# Design review: a minibinder against a Nostocales aspartic protease

The target was a retroviral-like aspartic protease family protein from Nostocales, possibly a single domain of it.

Target sequence: MLRIYETEALVDTGAVRTVLPMSIALELGLRIRGQQIAQYANGNEESIGVTEPVIIELVGREITEATLVTGNIVLIGQTVLETLDLLVDCRNQRLLPNPEHPNYPVMRI

Starting 72-residue minibinder: RPLTPDEREVRRVRRRLYRKYKHLGPAEFRERAEGDMRAYIEENYPDLADELLAMVPLVPRRVRLRRAPASQ

The predicted pose of the binder on its target:
């Protein structure tokens, strides 16, 4: 049986990858499949867990991707926006389908 | 499209603010990260502020998440 978790996320066009808190990964029953090493400007390194694939649905569209596990916030990154062909209306702080293809997403390859 | 050096710096600052505030809940994170990002951009890039702020909005949205089934 599929577990579905519905929550408020922040769409962060400044982030490349989508991020989940560990608590939500546990609620979904996700396993950690790998690690990503993050290096900071001071040379320090942090290992961040990478989940098995997660189906992410927003604005009536969905994508499957592996996510990073850290923090207490679901962040939706740029890869999700590009794949789902969603634009950010910065003036009104909302997501919109690409007006060139409002009824279906177009992914560039 | 490659980012300009200014755009790369703004993204680097955004990642730093994520680390600073990632322990907060989403509303408090958004408030503090947006405030700090706006202050940074307006102080350091006043002529480009509107353009650079448009690159890093934090927009709340409801999402549904579920585990992907194994491929067969």
């Amino acid at each position: 049986m599929l577990r579905i978790y519905e929550t408020e996320a922040l769409v962060d066009t400044g982030a490349v990858r989508t991020v989940l808190p560990m608590s939500i990964a546990l609620e979904l029953g996700l396993r950690i499949r790998g690690q990503q090493i993050a290096q900071y400007a001071n040379g320090n390194e942090e290992s961040i867990g990478v989940t098995e694939p997660v189906i992410i649905e927003l604005v009536g569209r969905e994508i499957t991707e592996a996510t990073l596990v850290t923090g207490n916030i679901v962040l939706i990154g740029q890869t999700v926006l590009e794949t789902l062909d969603l634009l950010v209306d910065c003036r009104n702080q909302r997501l919109l389908p690409n007006p060139e293809h409002p009824n279906y997403p177009v992914m560039r390859i | 499209r490659p980012l300009t050096p200014d755009e790369r710096e703004v993204r680097r600052v955004r990642r730093r603010l994520y680390r600073k505030y990632k322990h907060l809940g989403p509303a408090e994170f958004r408030e503090r990260a947006e405030g700090d990002m706006r202050a940074y951009i307006e102080e350091n890039y006043p002529d480009l502020a509107d353009e650079l702020l448009a690159m890093v909005p934090l927009v709340p949205r409801r999402v549904r998440l579920r585990r992907a089934p194994a491929s067969q």

The site had two parts. Binder residues 58 to 66 formed a strand whose backbone paired with target Y5, T7, A9 and V11 on one side and target I55 and E57 on the other. The binder's helices and a connecting loop covered a nearby surface that included the hydrophobic target residues L10 and I73 and the acidic D12. All structures and binding effects described here were predicted by a model, not measured in experiments.

## L24A

Binder L24, in a loop, only grazed target N72 and I73. Shortening it to alanine gave a predicted loss against the starting design, which remained the current lead.

Alanine kept the same marginal contact. Elsewhere, binder R61 gained packing on target L58, but hydrogen bonds from binder K22 to target T70 and binder R30 to target Q93 disappeared, as did binder P60's contact with target L10. Leucine may have helped position its neighbors.

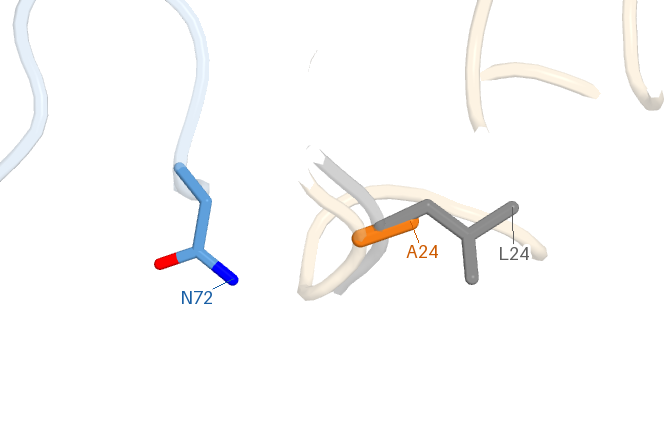
L24A beside target N72, with the old side chain in gray, the new one in orange and the target in blue. The close-ups each come from a single predicted structure, whose polar contacts are dashed; only those that persist from model to model count as bonds in the text.

## L24I, R30I and L65Y

This mutant changed the peripheral binder L24 along with R30, which touched target L10 and hydrogen-bonded to Q93, and L65, which paired with target Y5 and nestled against L28, V54 and I56. Predicted affinity decreased sharply, and the edits were dropped.

The complex could not be modelled reliably. Tyrosine may have been too large for the hydrophobic site around binder position 65, but its effect was not isolated.

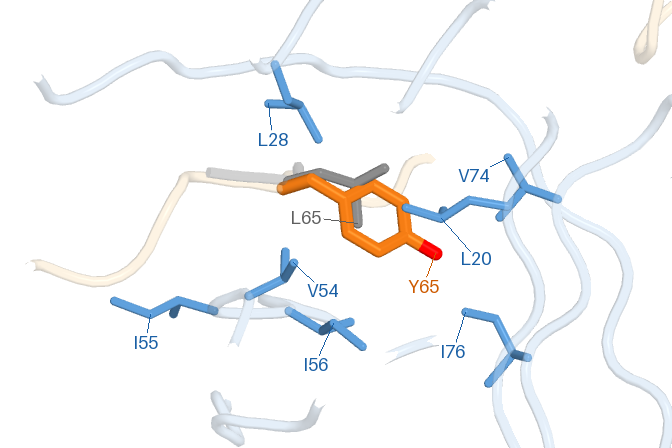
L65Y among target residues including L28, V54, I56 and I76.

## R67K

Binder R67, just past the strand, lay against target L30 and formed a salt bridge with E52, close to the like charge of target R31. Lysine left predicted affinity about the same and was not adopted.

It kept the packing and salt bridge, hydrogen-bonded to the backbone of target G29 and avoided R31, apparently to little net effect.

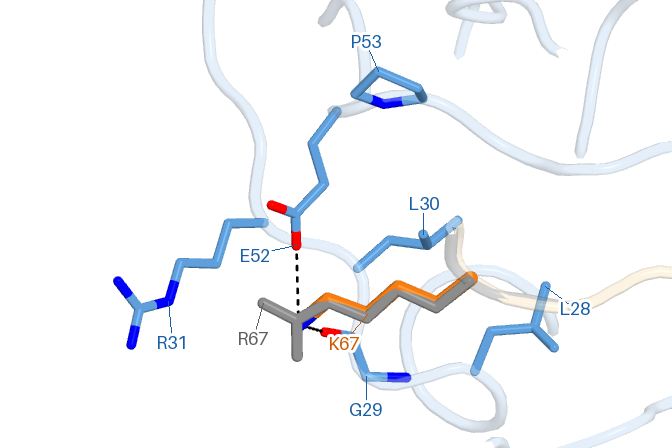
R67K with target G29, L30, R31 and E52.

## R67M

Methionine removed the charge with which binder R67 had paired with target E52. This was computed to be roughly neutral, so arginine stayed.

Binder M67 rested on target G29 and L30, while binder R14 and R61 picked up contacts with target G14 and E8, respectively. Relief from repulsion by target R31 may have offset the lost salt bridge, although the lysine result suggested that this side chain simply mattered little.

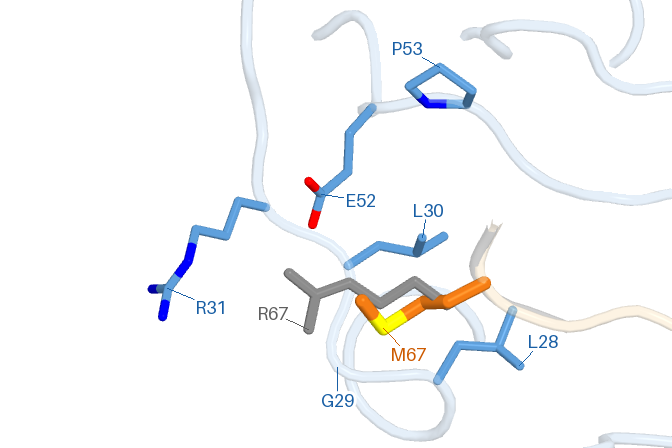
R67M with target G29, L30, R31 and E52.

## R62W

In the strand, binder R62 touched target E6 and formed a salt bridge with it. Tryptophan brought no appreciable predicted change and was not kept.

Its ring spread over target E6, T7 and E8, and binder R64 took over the salt bridge to E6. That compensation may explain the tolerance, while the broader packing gave no evident advantage.

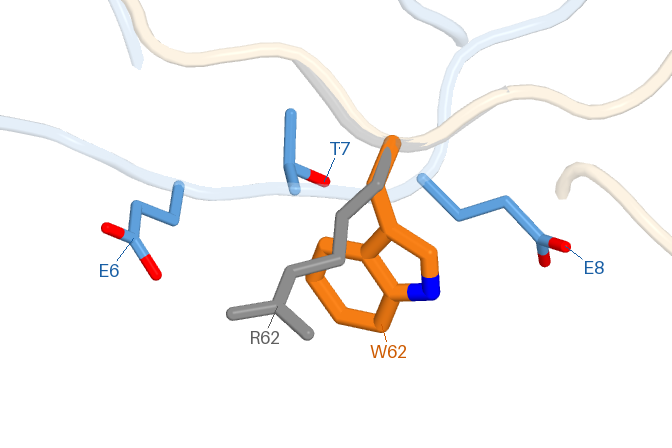
R62W alongside target E6, T7 and E8.

## R11N, F29M and R66N

Binder R11 hydrogen-bonded to the backbone of target T13, and binder F29 covered target L10 and I73. Binder R66 paired with target I55, touched I4 and formed a salt bridge with E62. Replacing them together produced a large predicted loss, leaving the current lead in place.

No dependable binding geometry emerged. The edits altered separate parts of the interface, and any of them could have been responsible.

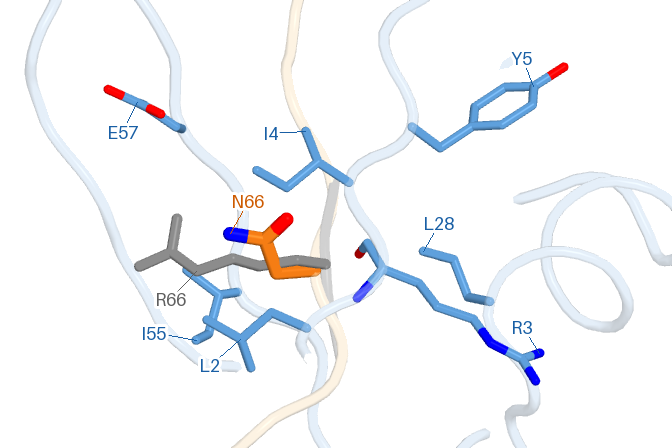
R66N near target R3, I4, I55 and E57.

## V63Y

Binder V63 paired with target T7 and placed its side chain among target A9, L58 and I76. Tyrosine was computed to be strongly unfavorable and was discarded.

The model could not place this mutant with confidence. Because the edit stood alone, the loss belonged to position 63, where a site fitted by valine probably lacked room for an aromatic ring.

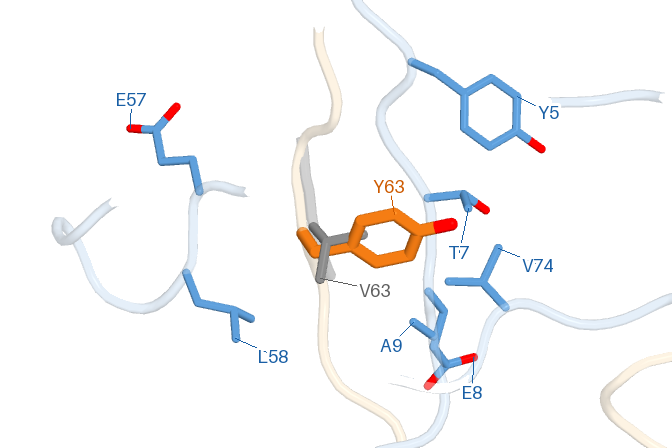
V63Y with target Y5, T7, A9 and L58.

## P26Y, R66F and R67Y

Binder P26, in the second helix, sat on target L10 and I73. Binder R66 and R67 formed salt bridges with target E62 and E52, respectively. Making all three aromatic was expected to reduce affinity, and the current lead was retained.

The bound arrangement was too uncertain to interpret. Added bulk or lost charge pairing could have contributed, with no single edit identifiable as the cause.

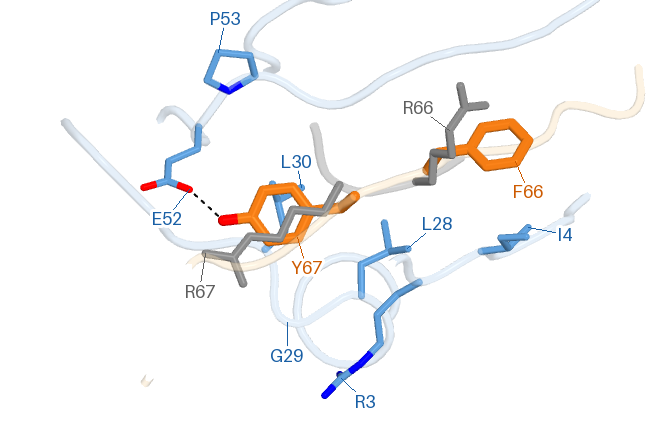
R66F and R67Y near target I4, L30, E52 and P53.

## P26L

Here binder P26, over target L10 and I73, became leucine. Predicted affinity increased, and the mutant became the current lead.

Leucine preserved those contacts and extended to target E8 and A9. A longer aliphatic side chain probably covered the patch more fully, and removing proline may also have suited the helix.

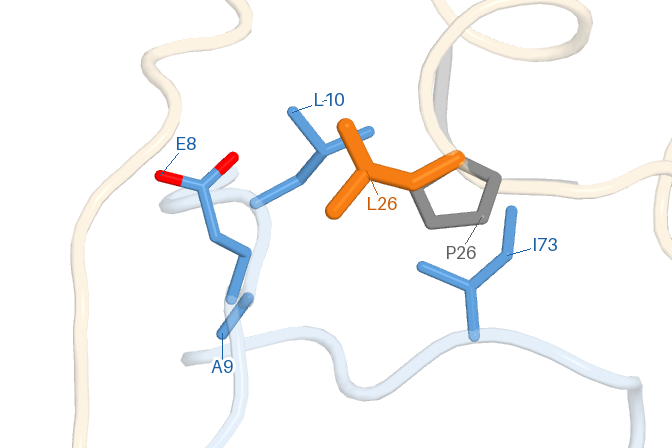
P26L against target E8, A9, L10 and I73.

## P57A

Binder P57, in the loop before the strand, contacted target V88 and C90. Alanine gave a predicted gain and was carried forward with P26L.

The backbone of binder A57 now hydrogen-bonded to target T13. Binder A54 and V56 also gained backbone bonds to T13, and binder M55 to target G14. Proline lacks an amide hydrogen and restricts the chain, so replacing it likely let this segment settle into a hydrogen-bonded arrangement.

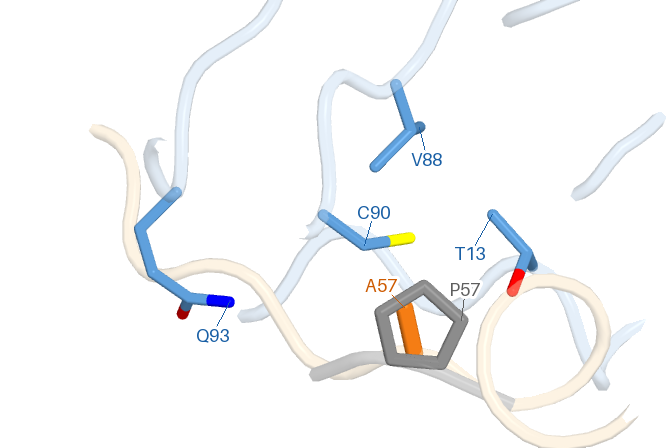
P57A with target T13, V88, C90 and Q93.

## L26W

Binder L26, spanning target E8, A9, L10 and I73, was enlarged to tryptophan. The edit was computed to be unfavorable, so leucine remained.

Tryptophan hydrogen-bonded to the backbone of target A9 but no longer touched I73. Farther away, binder L65 lost contact with target L28. The rigid ring may have fitted the patch less well than leucine, despite the added bond.

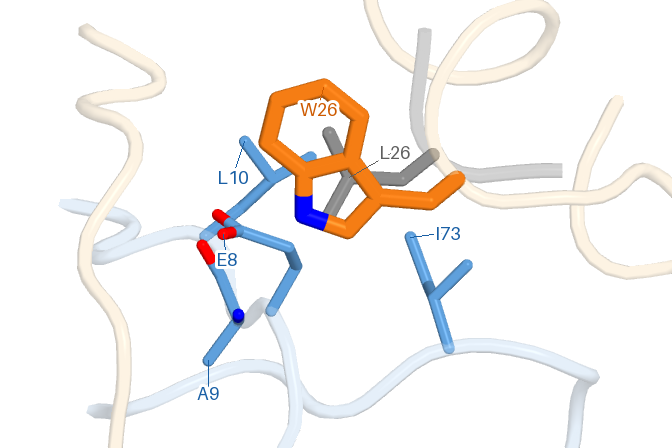
L26W with target E8, A9, L10 and I73.

## L58T, V59Y and L65Y

These edits all fell in the strand. Binder L58 touched target L10 and D12, binder V59 paired with target V11 and contacted Q93 and R94, and binder L65 lay against target L28, V54 and I56. The combination was expected to reduce affinity greatly and was set aside.

There was no trustworthy pose to inspect. Both mutants containing L65Y had fared very poorly, which cast suspicion on it, though each carried other edits.

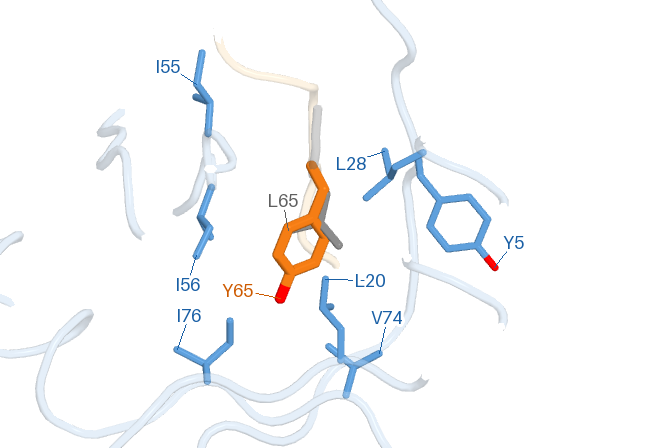
L65Y among target Y5, L28, I56 and I76.

## R14Y, R30Q and A68P

Binder R14, in the first helix, formed a salt bridge with target D12, and binder R30 contacted target L10 and Q93. Binder A68, beyond the strand, shared a backbone hydrogen bond with target P53 and touched I55. Together the edits were computed to be favorable, and all entered the current lead.

Binder Y14 hydrogen-bonded to target D12 and lay against D12 and G14, while binder Q30 kept arginine's contacts. Binder P68 gave up the backbone bond but touched target P53, V54 and I55. Salt bridges also formed from binder K22 to target E46 and binder R66 to target E57, while binder L65 lost contact with target V54. Added packing at binder positions 14 and 68 may have helped, but the credit could not be divided.

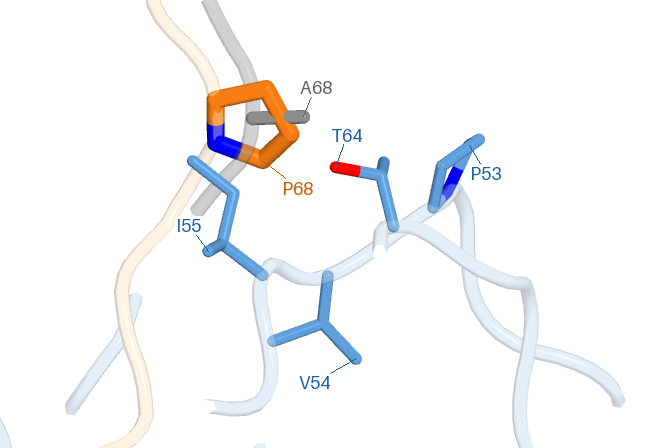
A68P beside target P53, V54, I55 and T64.

## H23G, L26M and R61Q

Binder H23 bonded to target N72 through its backbone, binder L26 covered the patch around target L10 and I73, and binder R61 paired with target A9. Predicted affinity was essentially unchanged, and the edits were not retained.

Binder G23 and M26 reproduced the earlier contacts. Binder Q61 kept its pairing and added packing on target V11, L58 and L95, while binder Y18 and A57 lost touch with target T70 and C90, respectively. The edits may each have been tolerated, or their effects may have cancelled.

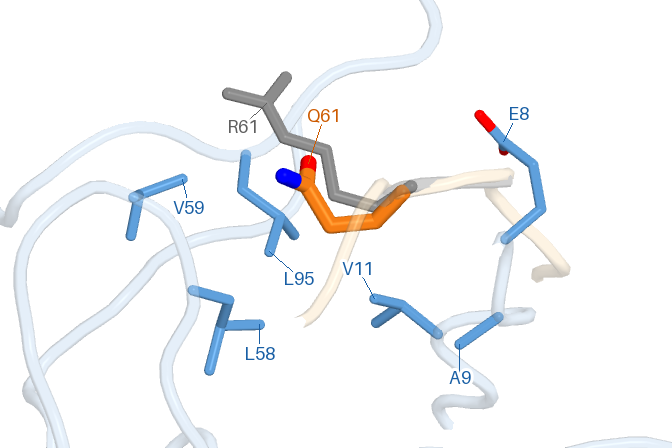
R61Q with target A9, V11, L58 and L95.

## Y18K, E43R and R61Q

Binder Y18, in the first helix, rested on target T70 and L75. Binder E43 had no persistent target contact, and binder R61 paired with target A9. This mutant was expected to enhance affinity and became the current lead.

Binder K18 exchanged the aromatic packing for a salt bridge with target D12. Binder Q61 again reached target V11, L58 and L95, binder R43 made no lasting contact, and binder L65 lost touch with target L28. Since R61Q had also appeared in a neutral mutant, the new salt bridge was a plausible explanation, but Y18K was never tested alone.

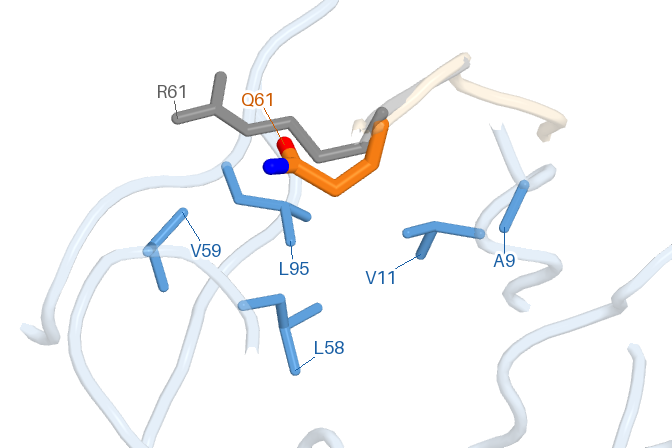
R61Q among target A9, V11, L58, V59 and L95.

## Q61S

Binder Q61, paired with target A9 and touching target V11, L58 and L95, was shortened to serine. The computed effect was negligible, and glutamine stayed.

Serine kept the backbone pairing but packed only against target L95. Binder V59 gained contact with target V88, and binder V63 lost it with target I76. The backbone at position 61 therefore seemed more important than the side chain's reach.

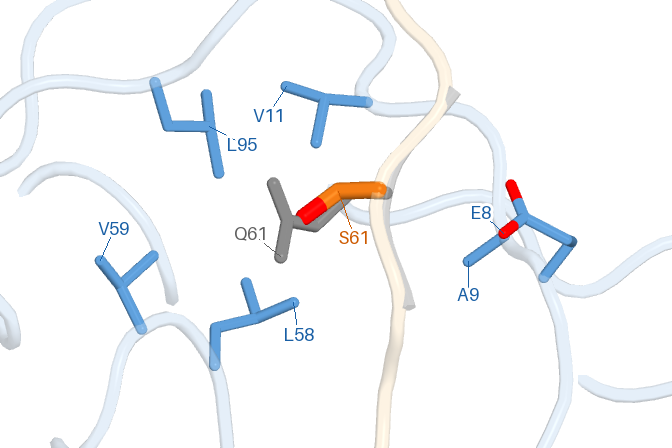
Q61S with target A9, V11, L58 and L95.

## The final design and the target's preferences

The best design carried R14Y, Y18K, P26L, R30Q, E43R, P57A, R61Q and A68P. It showed a large predicted gain over the start, with a confidently modelled interface.

Final sequence: RPLTPDEREVRRVYRRLKRKYKHLGLAEFQERAEGDMRAYIERNYPDLADELLAMVALVPQRVRLRRPPASQ

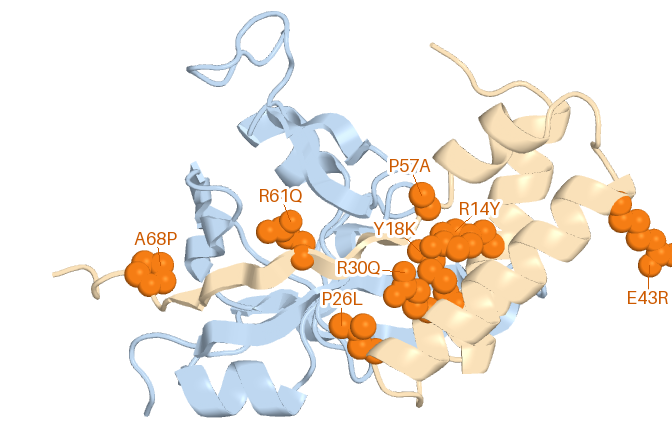
The final complex, with the target in pale blue, the binder in pale orange and side chains that differ from the start as orange spheres.

The predictions favored a binder strand paired along target Y5 to V11 and I55 to E57, with compact hydrophobic side chains such as binder V63 and L65. Ahead of that strand, they preferred alanine to proline at binder position 57, with the surrounding backbone bonded to target T13 and G14. At binder position 26 they favored a medium-sized hydrophobic residue, leucine or possibly methionine, beside binder F29 on target L10 and I73.

Support for binder Y14 and K18 around target D12, and for binder P68 against target P53 to I55, came only from combined edits. Binder positions 61, 62 and 67 tolerated the single substitutions tried.

The clearest things to avoid were tyrosine at binder position 63, tryptophan at 26 and alanine at 24. With less certainty, the predictions also argued against tyrosine at 65 and against replacing binder R66, which ended up forming salt bridges with target E57 and E62.